The starting design is a 77-residue helical minibinder with no reliably predicted placement on its target, a PE domain-containing protein from Micromonosporaceae. All structures and binding effects described here are computed, not measured.

Target sequence: MHENLQVHPPALRQGGSHLTTVAEQLAAQWETLRARTAAMGDIFGDDDVGGLIGMSYQVAEEIAAECLGSVVNGLRGFGDGLSLMADQYDLVEQDNDAQFTTMSW

Starting binder: SIAGLELLIEVYGELIKAMTINIQLVDLQIALIKDSDSPKDQKRIKELKAKKKFFKKRKKQAQEDKKYWEKVLAAAS

Here is the predicted structure of the unmutated complex.
Amino acid sequence: MHENLQVHPPALRQGGSHLTTVAEQLAAQWETLRARTAAMGDIFGDDDVGGLIGMSYQVAEEIAAECLGSVVNGLRGFGDGLSLMADQYDLVEQDNDAQFTTMSW
Amino acid sequence: SIAGLELLIEVYGELIKAMTINIQLVDLQIALIKDSDSPKDQKRIKELKAKKKFFKKRKKQAQEDKKYWEKVLAAAS
């Protein structure tokens, strides 16, 4: 059961790269949305309903910026961690291969 | 305005997506250390479970708020 999983360093490296790519895509999508909002000017209006929508947007935008920052940092951290684990497994496998090759020949 | 409503709904969509990914990241972090006997790791698991609960609550609230504004947009359309 527990020994059916095998570590595959290229897959770990690919997984880490994928997480970093997702992080950068999310950051870019968020920046694009913020740029669209800034370019639109005052789209909320001065009436009571427009004021409520504008205040709700500002609160939600602040929370979203914090959450997306956490996501980007978390994904980058996992990506770096997976790459580091892949490097550690490569070092062990290289040592084992060199030992077997030398002894077998 | 309709443009403002549409933008607000988009922001809630991004917020829900971010919270969903954060929950998944927390689950991965817990899974990496769940079998550790280290007091540092056990303390970290408690912190991560609290963080997950926070994101779940905020996600549910954002989903409810998004539904509210979607109804407002539909009525204005």

## L15I

Q: Binder Leu15, in the first helix, has no contacts that can be assigned yet. What does L15I do?

A: Predicted affinity increases, and the substitution is kept. The binder now takes a defined position, with Ile15 against target Ala60, Ile63 and Ala64. Isoleucine branches closer to the backbone, which may suit this nonpolar patch.

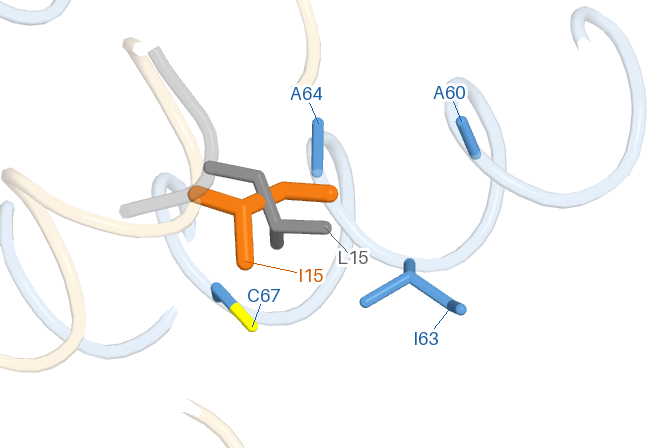
L15I, with the old side chain in gray, the new one in orange, and target Ala60, Ile63, Ala64 and Cys67 in blue. Here and below, any dashes link polar atoms that lie close in one sampled model; only those that persist from model to model count as bonds in the text.

## I15V

Q: Binder Ile15 rests on target Ala60, Ile63 and Ala64. What if I15V shortens it by a carbon?

A: The candidate ranks lower than the best design so far. Val15 retains Ile63 and Ala64 but misses Ala60, a loss that may outweigh a new contact between binder Ala3 and target Ile43.

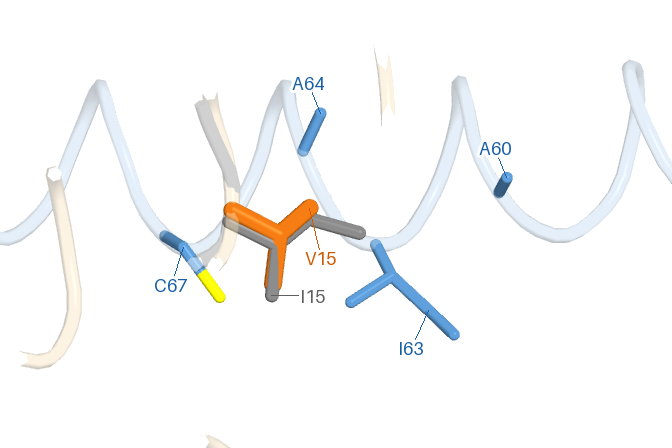
I15V beside target Ala60, Ile63, Ala64 and Cys67.

## L7Y

Q: Early in the first helix, binder Leu7 lies against target Thr37 and Tyr57. How does L7Y fare?

A: Predicted affinity falls, and the binder can no longer be placed reliably. Tyrosine's rigid ring may be too bulky here.

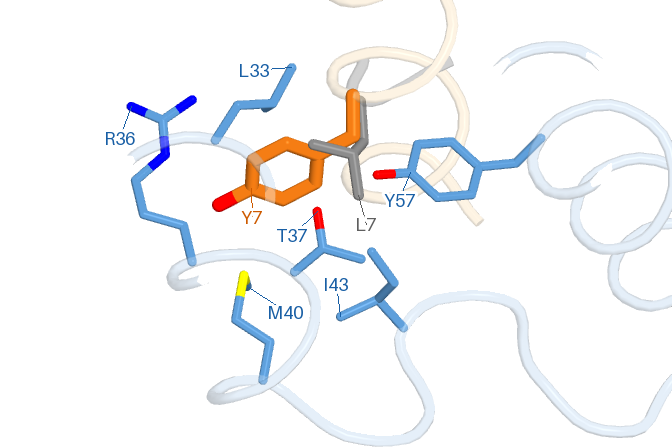
L7Y near target Thr37, Met40, Ile43 and Tyr57.

## L7H

Q: What if L7H puts a smaller, polar ring where binder Leu7 meets target Thr37 and Tyr57?

A: This is predicted to impair binding, and the placement is again uncertain. With tyrosine, it suggests that the site accommodates aromatic rings poorly.

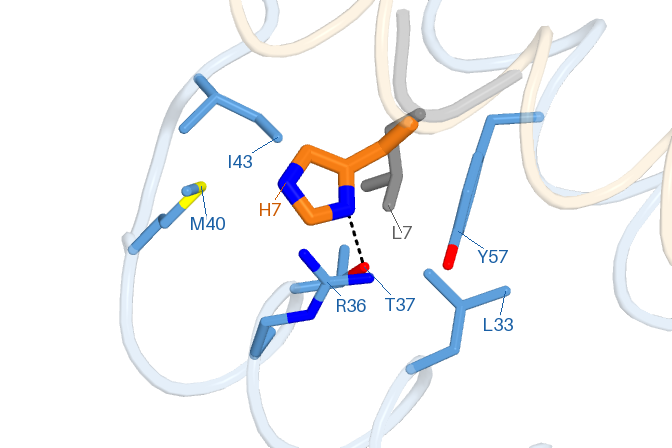
L7H near target Thr37, Met40, Ile43 and Tyr57.

## A18R

Q: Binder Ala18, midway along the first helix, touches target Cys67 and Leu68. What follows from A18R?

A: The candidate comes out behind in the prediction, with no dependable bound arrangement. A long, charged arginine probably cannot fit where alanine lets the helices approach closely.

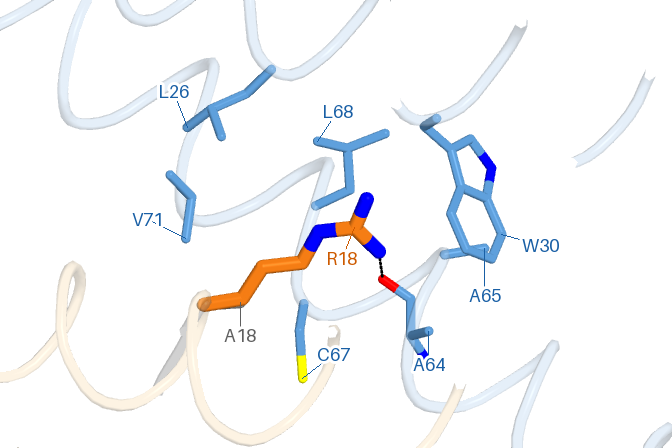
A18R among target Leu26, Trp30, Cys67, Leu68 and Val71.

## S1L

Q: Ser1, in the binder's opening loop, only grazes target Ile43 and Ile53. What is the effect of S1L?

A: Predicted affinity decreases, although Leu1 settles against Ile53. The contacts do not explain the drop.

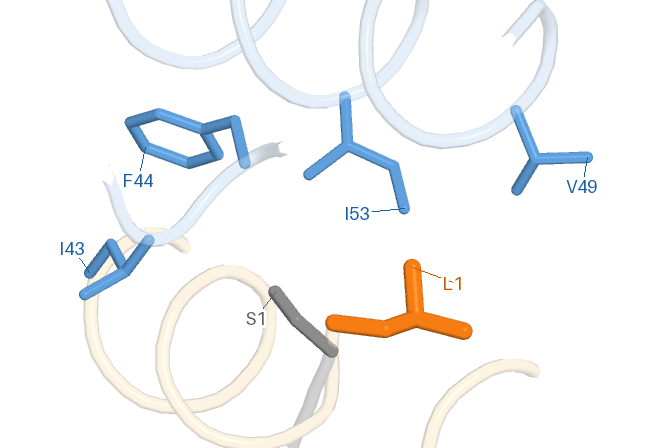
S1L with target Ile43, Phe44, Val49 and Ile53.

## E14I

Q: Binder Glu14, in the first helix, makes only glancing contact with target Leu33 and Leu68. How does E14I compare?

A: Predicted affinity rises sharply, and E14I joins L15I in the best design so far. Ile14 nestles against target Leu26, Trp30 and Leu33. Binder Val11 gains target Trp30 and Leu33, binder Ile21 trades target Leu75 for Val22, and binder Ala18 loses target Leu68. The likely benefit is that a nonpolar side chain covers a greasy surface poorly suited to a charge.

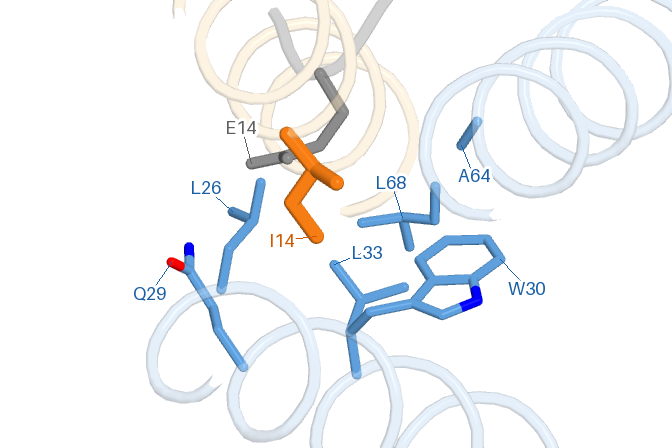
E14I among target Leu26, Gln29, Trp30, Leu33 and Leu68.

## L7P

Q: Binder Leu7 now contacts target Thr37, Ile43 and Tyr57. What happens with L7P?

A: The candidate comes out ahead in the prediction and is carried forward. Pro7 sits against target Met40, Ile43 and Tyr57. Binder Ala3 gains target Ile43, while binder Val11 loses target Leu33. New hydrogen bonds link the backbone of binder Ser1 to target Asp47, and the backbones of binder Gly4 and target Ile43.

Proline often disrupts helices but is better tolerated near their beginnings. Its compact ring may help this end of the binder settle against the target's loop.

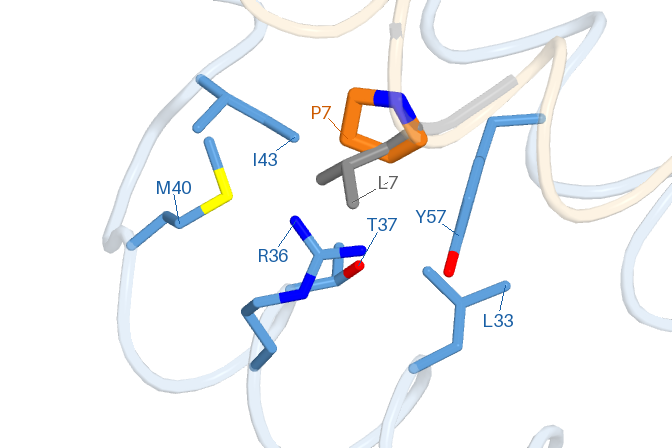
L7P near target Thr37, Met40, Ile43 and Tyr57.

## I2F

Q: Ile2, in the binder's opening loop, brushes target Val49 and Ile53. What does I2F change?

A: Predicted affinity is about the same, so Ile2 stays. Phe2 leans on Val49 and binder Trp69 gains target Ile53, but these contacts apparently add little.

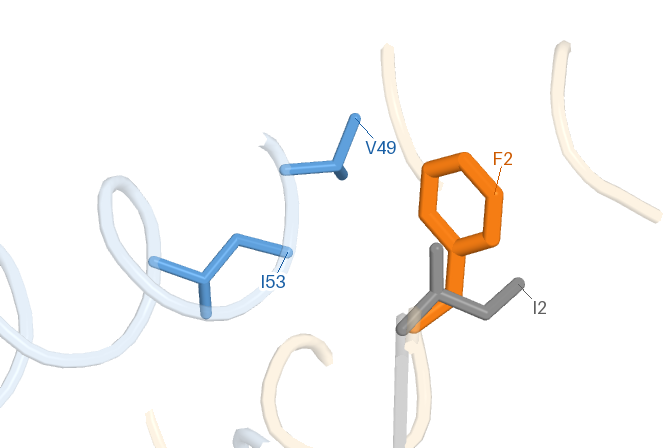
I2F beside target Val49 and Ile53.

## A3L

Q: In the same loop, binder Ala3 touches target Ile43. How does the larger side chain of A3L fare?

A: The candidate ranks about level and is set aside. Leu3 still meets Ile43, and a backbone hydrogen bond forms between binder Ser1 and target Phe44. The added bulk seems to find little more surface to cover.

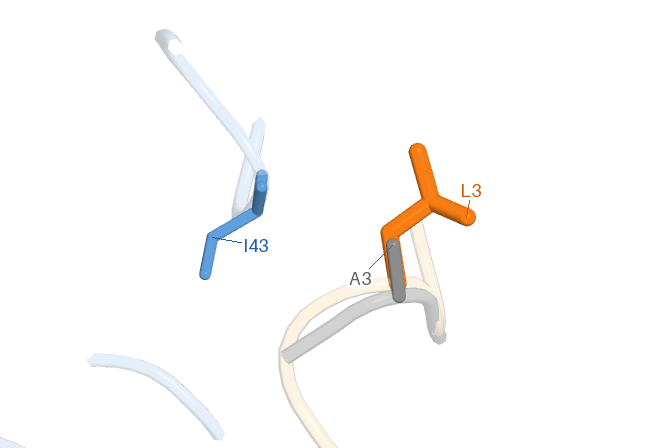
A3L next to target Ile43.

## I15E

Q: Binder Ile15 covers target Ala60, Ile63 and Ala64. What if I15E introduces a charge?

A: Predicted binding hardly changes, and Ile15 remains. Glu15 keeps Ile63 and Ala64, perhaps through its nonpolar stem. Binder Asn22 gains a hydrogen bond to target Ser70, and binder Ala18 and Trp69 reach target Leu68 and Ile53, respectively. These additions may offset the loss of Ala60.

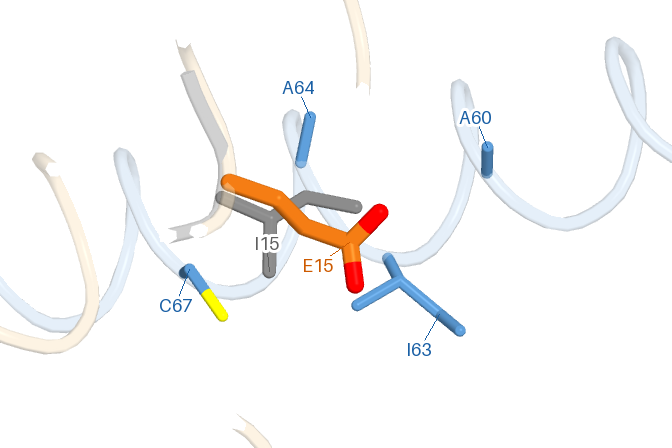
I15E beside target Ala60, Ile63, Ala64 and Cys67.

## D35E

Q: Binder Asp35, in the loop after the first helix, skims target Gln6. What comes of lengthening it with D35E?

A: The ranking is essentially unchanged, and Asp35 stays. Glu35 reaches target Leu12, a contact that may be too peripheral to matter.

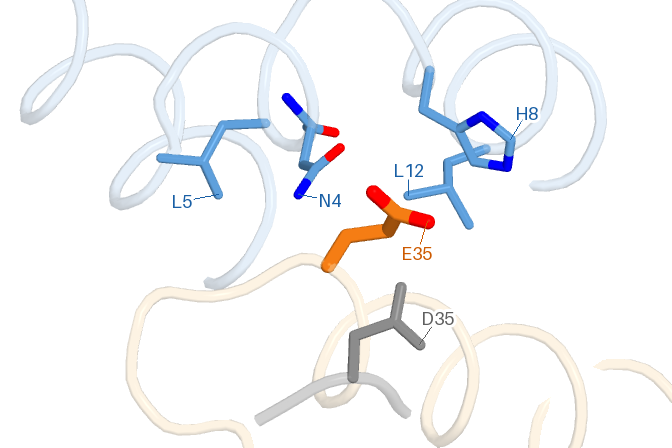
D35E, with the old binder overlaid on the new pose, near target Asn4, Leu5, His8 and Leu12.

## Q24N

Q: Binder Gln24, in the first helix, rests on target Leu19. How does the shorter amide of Q24N compare?

A: Predicted affinity holds roughly steady, and the substitution is not kept. Asn24 still reaches Leu19, so either length appears to serve.

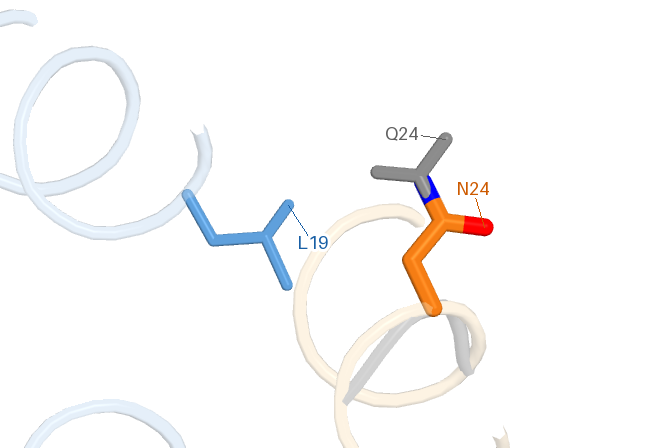
Q24N next to target Leu19.

## I15A

Q: What if I15A trims binder Ile15, which meets target Ala60, Ile63 and Ala64, to a methyl group?

A: The candidate comes out about even in the prediction, so Ile15 stays. Ala15 touches only Ala64. Binder Val11 and Ile14 gain target Leu33, and binder Ala18 gains target Leu68. Binder Ile14 and Lys17 lose their links to target Gln29, and binder Asn22 loses its hydrogen bond to target Val71.

Since valine ranked lower earlier, size alone cannot explain this position. With Ile14 and Pro7 present, the binder may depend on it less.

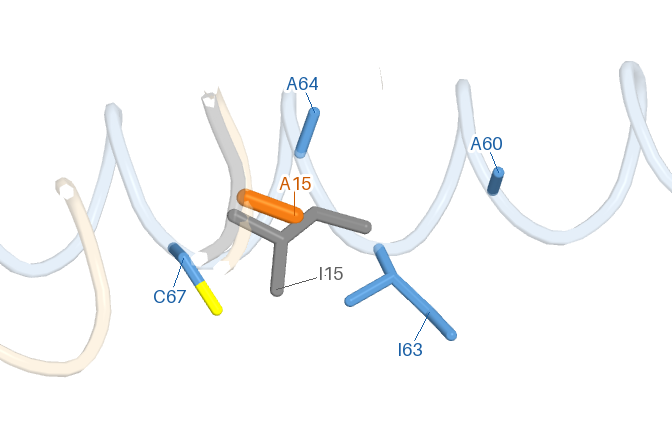
I15A beside target Ala60, Ile63, Ala64 and Cys67.

## E10D

Q: Binder Glu10, in the first helix, touches target Leu33 and forms a salt bridge with target Arg36. What does E10D do?

A: Predicted affinity barely moves, and Glu10 is retained. The shorter Asp10 keeps Leu33 but loses the salt bridge, which may be worth little because water competes for both charges.

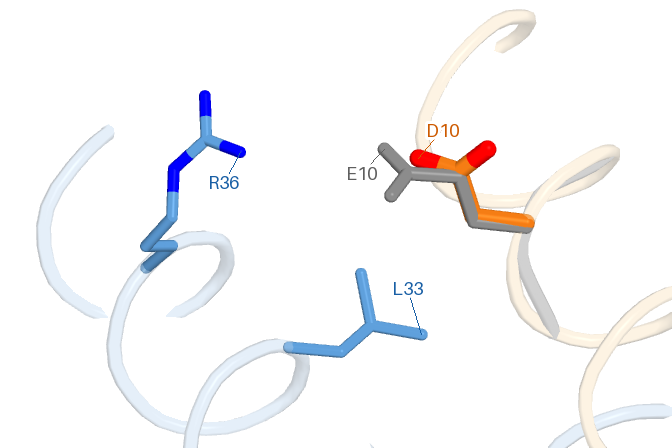
E10D with target Leu33 and Arg36.

## I14L

Q: Binder Ile14 now lies against target Leu26, Gln29 and Trp30. What happens when I14L moves its branch point?

A: The candidate ranks lower, so Ile14 stays. Leu14 meets the same residues and binder Val11 regains target Leu33, but binder Pro7 loses target Met40 and binder Leu28 loses target Leu19. Leucine's shape may shift the helix enough to loosen both ends.

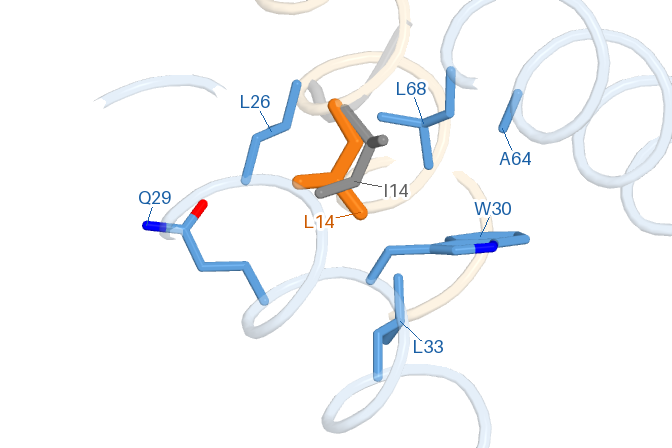
I14L among target Leu26, Gln29, Trp30 and Leu33.

## The overall best design

The best design carries L7P+E14I+L15I. It ranks far higher than the start and has a confidently predicted interface.

Final binder: SIAGLEPLIEVYGIIIKAMTINIQLVDLQIALIKDSDSPKDQKRIKELKAKKKFFKKRKKQAQEDKKYWEKVLAAAS

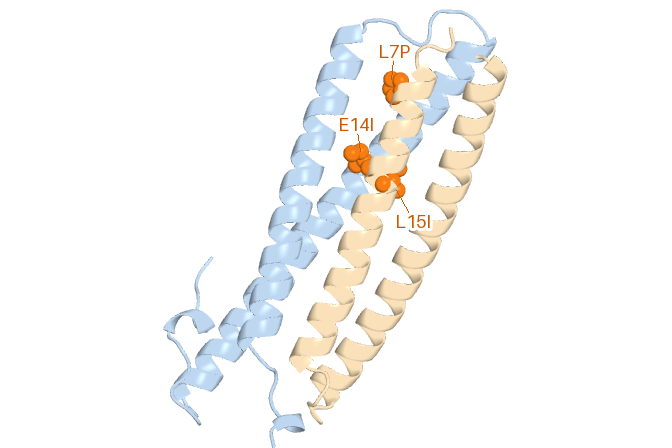
The final complex, with the target in pale blue, the binder in pale orange, and the side chains of L7P+E14I+L15I as orange spheres.

## What this target wants

The predictions favor a long helix that lays a mostly nonpolar face along the target's helices. The largest gain comes from isoleucine at binder position 14, facing target Leu26 and Trp30, where it outranks both glutamate and leucine. Proline is favored at binder position 7, beside target Met40, Ile43 and Tyr57, and small alanine suits position 18, against target Cys67. At binder position 15, isoleucine outranks leucine and valine early on, although alanine and glutamate match it once Pro7 and Ile14 are present.

Binder Val11, Ile21, Leu25, Leu28 and Leu32 extend the nonpolar face, Lys17 and Asn22 add hydrogen bonds, and Arg58 pairs with target Glu66, though their individual contributions are untested. The substitutions tried at binder positions 2, 3, 10, 24 and 35 make little predicted difference, so an added contact need not mean a better design. The predictions argue against tyrosine or histidine at binder position 7, arginine at 18 and leucine at 1.